Designing an antibody Fv against ubiquitin

The surface that this antibody covered on its target, a protein labelled ubiquitin, ran across helices, strands and loops. It was rich in positively charged side chains, mostly arginines, with aromatic and other hydrophobic residues lying between them. Every structure and binding outcome described here was computed, not measured.

The target sequence was: MYINITVDLSRYQRKTLDLRVSDRQPVKQLIRTVWTIAGIQKAPRSGYWVRVENKEQMIRGFDILGDKRISDGDKLTVL

The starting antibody was: VH: QITLKESGPTLVKPTQTLTLTCTFSGFSVDEEGVELSWIRQPPGKALEWLASIAFSDTQIYNPSLKSRLTVTKDTSKNQVVLTMTNMDPVDTATYYCARLLFNAFAYWGQGTLVTVSS VL: DIQMTQSPSSLSTSVGDRVTITCRASQDIYDNLAWYQQKPGKAPKLLIYDATSLHSGVASRFSGSGSGTDFTFTISSLQPEDVATYFCQQYFNGRSTFGQGTKLEIK

Co-folded model of the target and the binder:
Amino acid sequence: MYINITVDLSRYQRKTLDLRVSDRQPVKQLIRTVWTIAGIQKAPRSGYWVRVENKEQMIRGFDILGDKRISDGDKLTVL
Amino acid sequence: QITLKESGPTLVKPTQTLTLTCTFSGFSVDEEGVELSWIRQPPGKALEWLASIAFSDTQIYNPSLKSRLTVTKDTSKNQVVLTMTNMDPVDTATYYCARLLFNAFAYWGQGTLVTVSS
Amino acid sequence: DIQMTQSPSSLSTSVGDRVTITCRASQDIYDNLAWYQQKPGKAPKLLIYDATSLHSGVASRFSGSGSGTDFTFTISSLQPEDVATYFCQQYFNGRSTFGQGTKLEIK
């Protein structure tokens, strides 16, 4: 299933991205996708941790988005 | 420079409770993304993950040992503490603390051998 | 829980030879696999993460491949200092399991 999410990259001095992505992908694949789009050269500082701001939830590189109930309108911050 | 060091008793009697402390430098246990784990290795055998604690205070335990394990953190001392109850000679192992990064244990302490013997 | 089956359990070969070690996961772990080197009396050293990514400071003769359930670790040309035990490790759902290890020796 495809979902519309917002990815906050301000910790890496980049614009917030609005993305339509498969909810069957792992978090670390989402991070790789946004790294490519934003042109970020350095590896993520936390490894693969992401905060879901509107749900007070933490997810990790191995988590599958849909299995963690990430859905339309969720706001994700890469740590 | 990131370092980790395990400390605690090297000899424990059966039924006693083991308490091990991991002291680390080069990062704070409350720093976002920090996750620390305890891993043991019996002599000549495979590594076995015991428990993890993350900056978010999330704790995860090996299900086969969960009733015997407690992991806590002390931010003021930059330490993580493992408690393991009801020790048995089969628990004789080198105990490591390690930092998880990119889904792998990138930094390890030197390990401490704990012998459980009467 | 996810089990890791590592093969072979031991290997004896010559300097300069290509070494191949395999791990199989009991279920799909995507690329959530790492390889470690451990010498006697020492903590493990991370060599490879995310199945194929070489960790910083690790020699280029070490490599990893595979995804899903079948993973391979390769030393392209064995050196004397590579005598060690090698382990795979999975990390999924916050839990880790390790392969039983491959003891590598030189003839």

HC and LC mark the antibody's heavy and light chains, each numbered sequentially rather than by an antibody scheme. Residues without a chain label belong to the target. Each candidate carried one mutation and was compared with the parent sequence, meaning the best design up to that point.

1. LC N32->D put an acid in place of a CDR-L1 asparagine that hydrogen-bonded to the target's K28. The candidate was a poorer predicted binder and was set aside. The aspartate formed a salt bridge with K28, but LC Y30 lost its packing against P26 and I64, and LC Y91 lost its hydrogen bond to R60. Those losses may have outweighed the new charge pair.

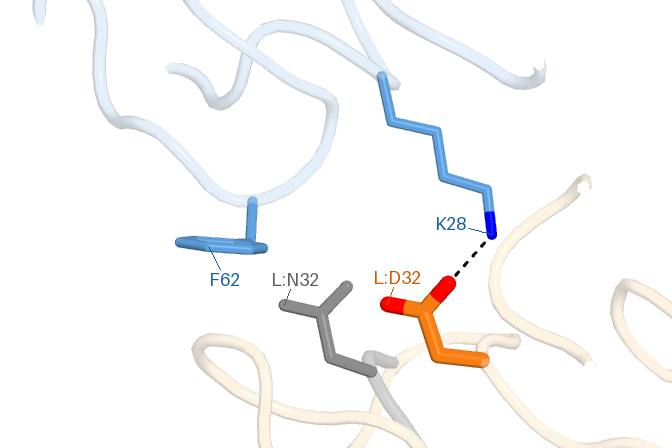
LC N32->D is shown beside K28 and F62, with the old side chain gray, the new one orange and target residues blue. Here and below, any dashes link polar atoms that lie close in one sampled model; only those that persist from model to model count as bonds in the text.

2. LC D50->P replaced a CDR-L2 aspartate that formed salt bridges with K28 and R32, and both hydrogen-bonded to and rested against Y48. The mutation was predicted to weaken binding greatly and was dropped. The complex could not be modelled reliably, so the new contacts were unknown. Proline probably suffered from lacking the acid group, and may also have distorted the loop.

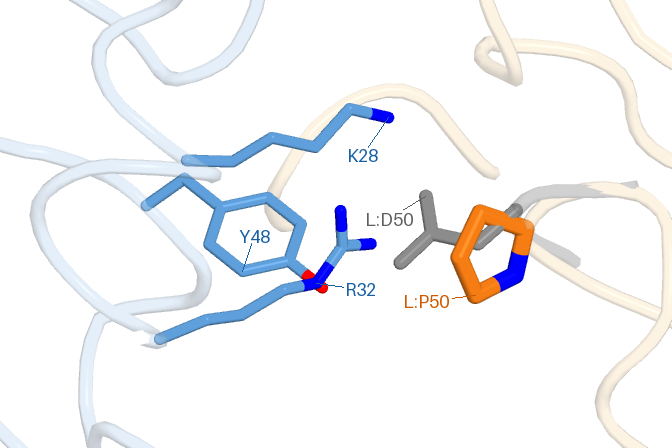
LC D50->P is overlaid on the parent's pose, near the target's K28, R32 and Y48.

3. LC N32->F exchanged the asparagine that hydrogen-bonded to K28 for an aromatic ring. This candidate was predicted to bind more tightly and became the parent sequence. The ring lay against P26, K28, G61 and F62, and LC D50 gained packing against K28. Covering this largely nonpolar patch apparently outweighed the contacts lost: LC Y30 with I64, LC Y91 with R60, and LC F92 with F62.

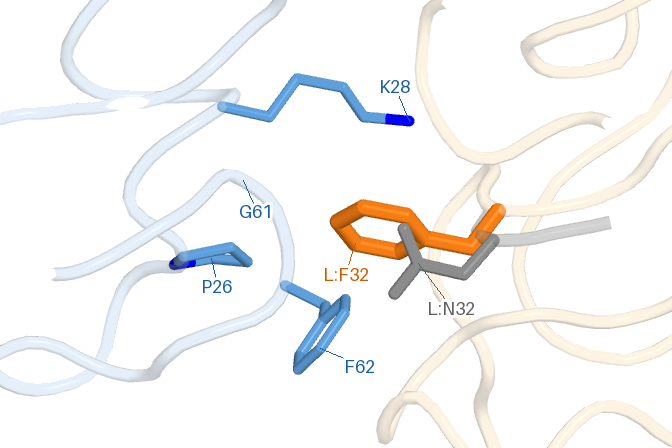
LC N32->F is shown with the target's P26, K28, G61 and F62.

4. HC E32->F changed a CDR-H1 glutamate that made salt bridges to R11 and R51 and touched L79. The result was a far poorer predicted binder, so the glutamate stayed. Phenylalanine only leaned against R11, which suggested that nonpolar contact could not substitute for a negative charge beside these arginines.

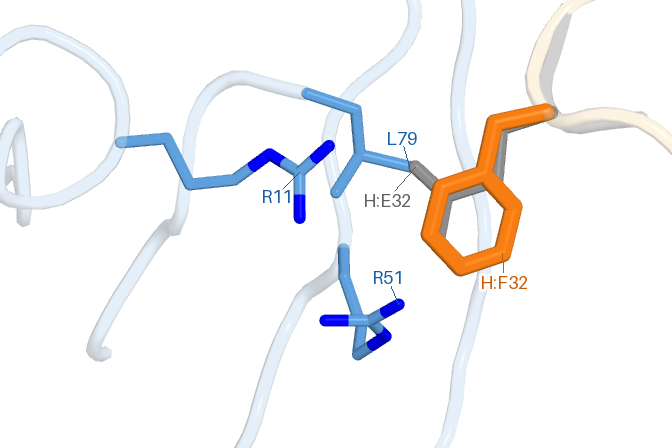
HC E32->F is shown with the target's R11, R51 and L79.

5. LC F92->Y added a hydroxyl to a CDR-L3 ring that sat against I64. The candidate was predicted to bind worse and was not kept. Tyrosine still touched I64, and HC E35 gained packing against R60, so the contacts did not explain the decline.

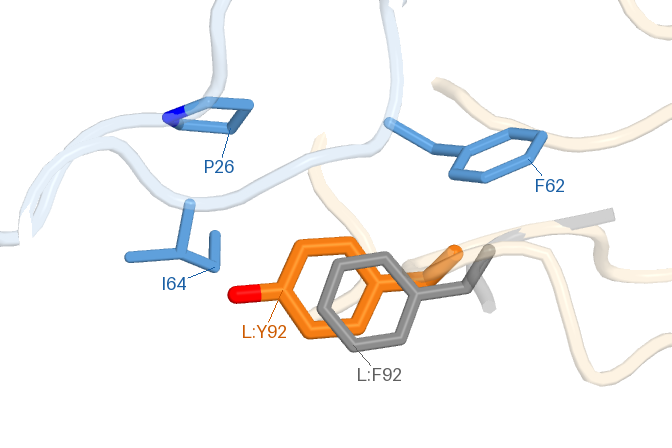
LC F92->Y is shown with the target's P26, F62 and I64.

6. LC Y30->S shrank a CDR-L1 residue that rested on P26. Predicted binding was essentially unchanged, and the parent sequence was retained. Serine made no consistent contact with the target, implying that the tyrosine's packing had contributed little.

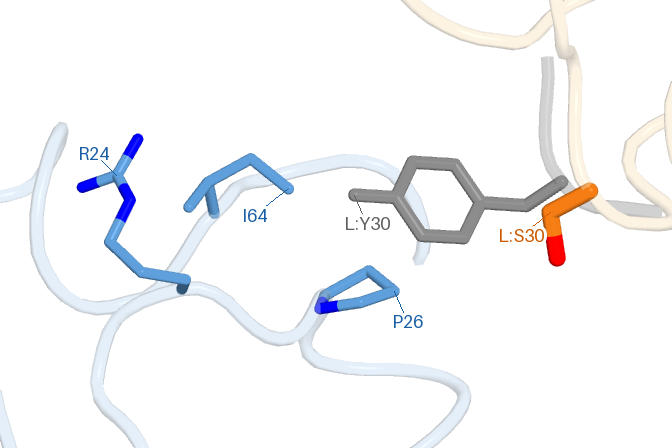
LC Y30->S is shown with the target's R24, P26 and I64.

7. HC F102->Y added a hydroxyl to the CDR-H3 ring that contacted A43, G47 and Y48. This candidate was predicted to bind about as well as the parent sequence, which stayed in place. Tyrosine preserved those contacts, reached P44 and hydrogen-bonded to its backbone. The new bond may only have repaid the cost of taking the hydroxyl out of water.

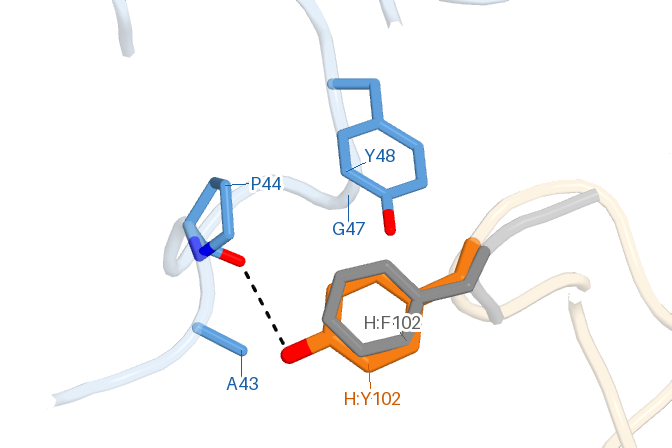
HC F102->Y is shown with the target's A43, P44, G47 and Y48.

8. LC F32->L substituted a smaller, branched side chain for the ring covering P26, K28, G61 and F62. The candidate was predicted to bind more weakly, and phenylalanine remained. Leucine still met P26, K28 and F62 but no longer reached G61. Taken with asparagine and aspartate, this suggested that the site favored a broad hydrophobic face.

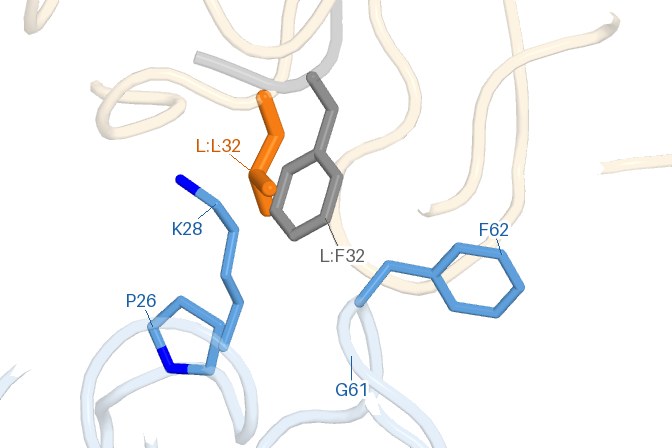
LC F32->L is shown with the target's P26, K28, G61 and F62.

9. LC F92->M traded the ring beside I64 for a flexible hydrophobic chain. The mutation was predicted to weaken binding and was discarded. Methionine kept the I64 contact, and LC Y30 regained its own, so again the contacts offered no explanation. Since tyrosine also fell short, phenylalanine's exact shape may have mattered.

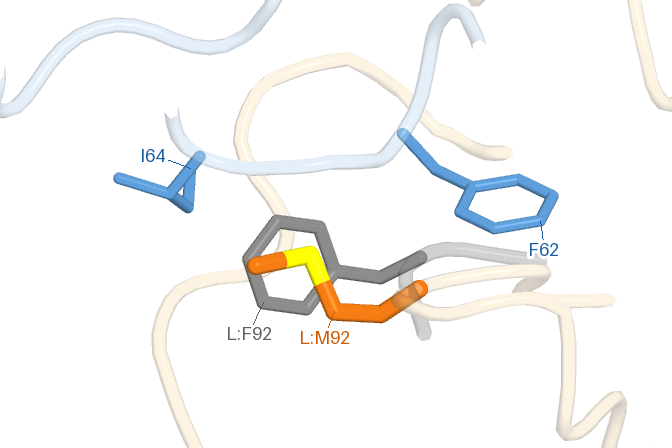
LC F92->M is shown with the target's F62 and I64.

10. HC N103->D placed a negative charge on a CDR-H3 residue that only grazed Y48 and F62. This was a better predicted binder, and it became the parent sequence. Aspartate formed a salt bridge with R60 and settled against F62. It probably helped by complementing the arginine's charge without needing extra room.

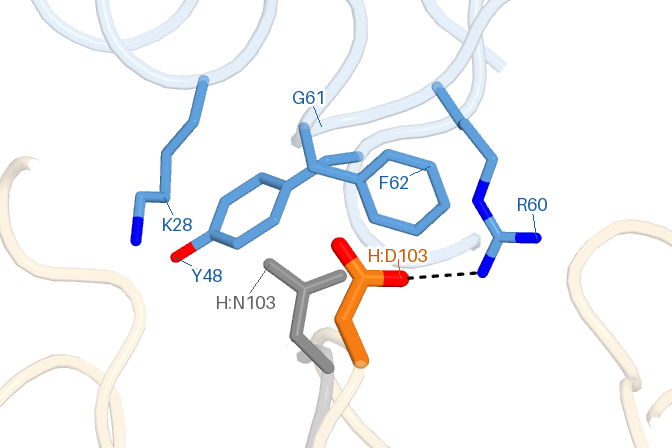
HC N103->D is shown with the target's K28, Y48, R60, G61 and F62.

11. HC G33->K introduced a long, positive side chain at a CDR-H1 glycine that lightly brushed S46 and W49. The candidate was predicted to bind far worse and was rejected. Lysine only skimmed L79, while HC E32 lost its salt bridge to R11, and both HC E32 and HC F55 lost their packing against L79. The added bulk or charge likely disturbed these neighbors.

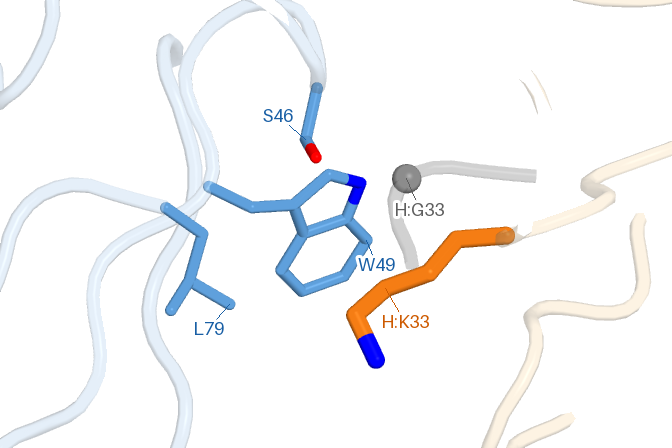
HC G33->K is shown with the target's S46, W49 and L79.

12. HC E35->L put a hydrophobic residue where a CDR-H1 glutamate formed a salt bridge with R60. The mutation was predicted to weaken binding sharply and was not carried forward. Leucine hardly reached R60, and HC D103 no longer packed against F62. The arginine apparently still needed this acid, even with HC D103 available as a partner.

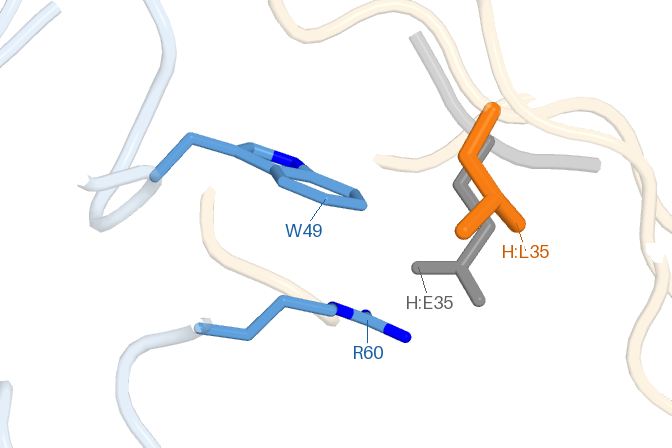
HC E35->L is shown with the target's W49 and R60.

13. HC A54->Y enlarged a CDR-H2 alanine that nestled against W49. This candidate was predicted to bind much more weakly, so alanine stayed. Tyrosine still touched W49 and added a hydrogen bond to R60, but HC F55 lost contact with L79. The ring may have crowded a space better suited to a methyl group.

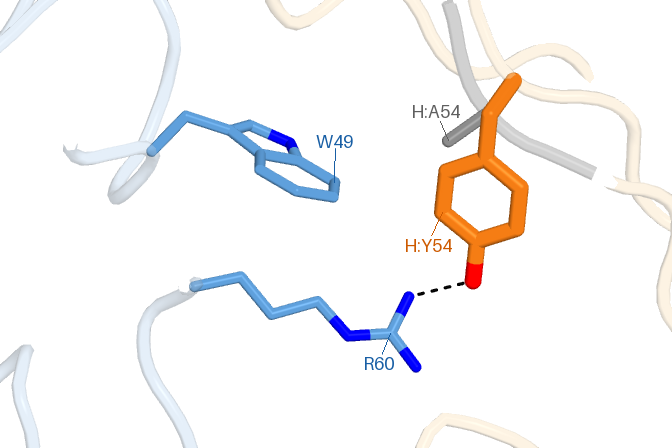
HC A54->Y is shown with the target's W49 and R60.

14. HC E35->W swapped the glutamate paired with R60 for a large aromatic residue. It gave a far poorer predicted binder and was dropped. No dependable binding arrangement emerged, leaving its contacts unknown. As with leucine, loss of the negative charge was a plausible cause, perhaps compounded here by size.

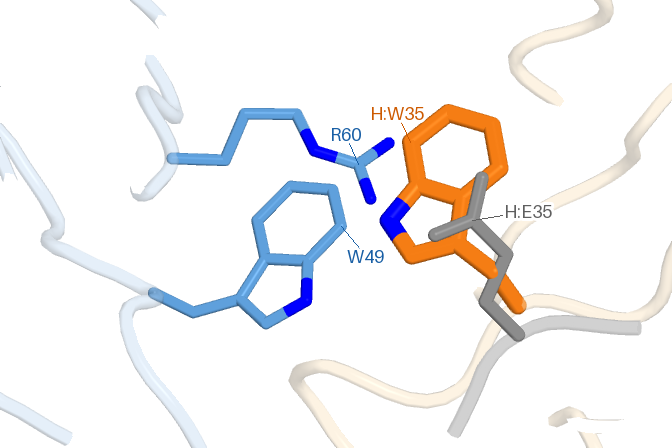
HC E35->W is overlaid on the parent's pose, near the target's W49 and R60.

15. LC N93->R put a long, positive side chain in place of a CDR-L3 asparagine in marginal contact with F62. The mutation was predicted to strengthen binding and was kept. Arginine reached D67 and formed a salt bridge, which seemingly outweighed any repulsion from the target's nearby R24.

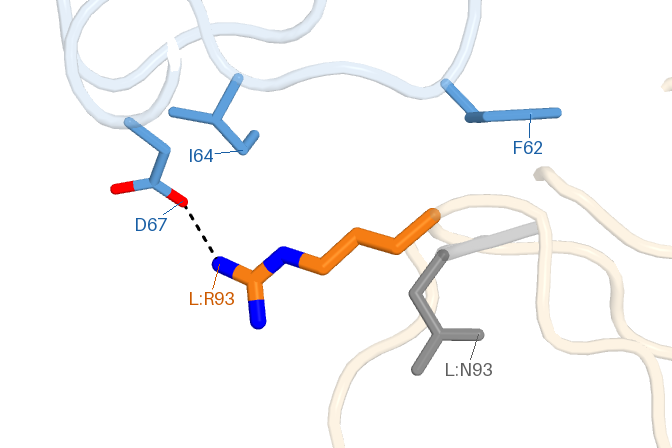
LC N93->R is shown with the target's F62, I64 and D67.

Candidate 15 was the best design overall, combining LC N32->F, HC N103->D and LC N93->R. It was predicted to bind far better than the starting antibody, and its interface was modelled with confidence.

Its sequence was: VH: QITLKESGPTLVKPTQTLTLTCTFSGFSVDEEGVELSWIRQPPGKALEWLASIAFSDTQIYNPSLKSRLTVTKDTSKNQVVLTMTNMDPVDTATYYCARLLFDAFAYWGQGTLVTVSS VL: DIQMTQSPSSLSTSVGDRVTITCRASQDIYDFLAWYQQKPGKAPKLLIYDATSLHSGVASRFSGSGSGTDFTFTISSLQPEDVATYFCQQYFRGRSTFGQGTKLEIK

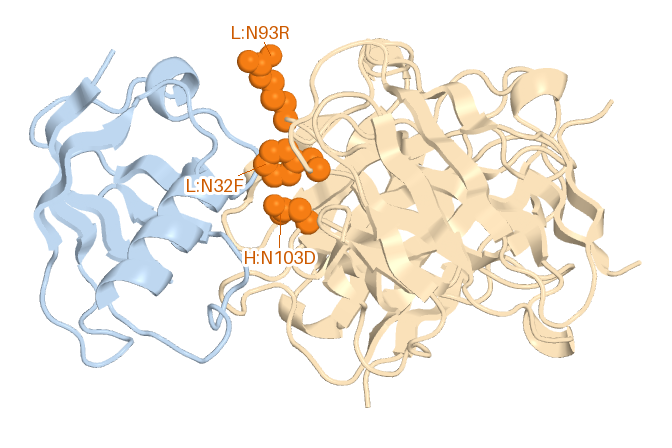
The whole final complex is shown with the target pale blue, the antibody pale orange and the side chains that differ from the start as orange spheres.

For this target, the predictions favored acids facing the basic residues: HC E32 at R11 and R51, HC E35 and HC D103 at R60, and LC D50 at K28 and R32. LC D31 also paired with K28 and R32, though it was never varied. A positive charge was favored at LC R93, within reach of D67.

Between these charges, the predictions favored phenylalanine at LC 32, over P26, K28, G61 and F62, and at LC 92, against I64. HC 102 accepted phenylalanine or tyrosine, LC 30 tolerated serine, and the untested HC F55 covered W49, M58 and L79. The models argued against removing the acids at HC 32, HC 35 or LC 50, and against putting large side chains at HC G33 or HC A54. A new salt bridge or hydrogen bond was not by itself enough to improve predicted binding.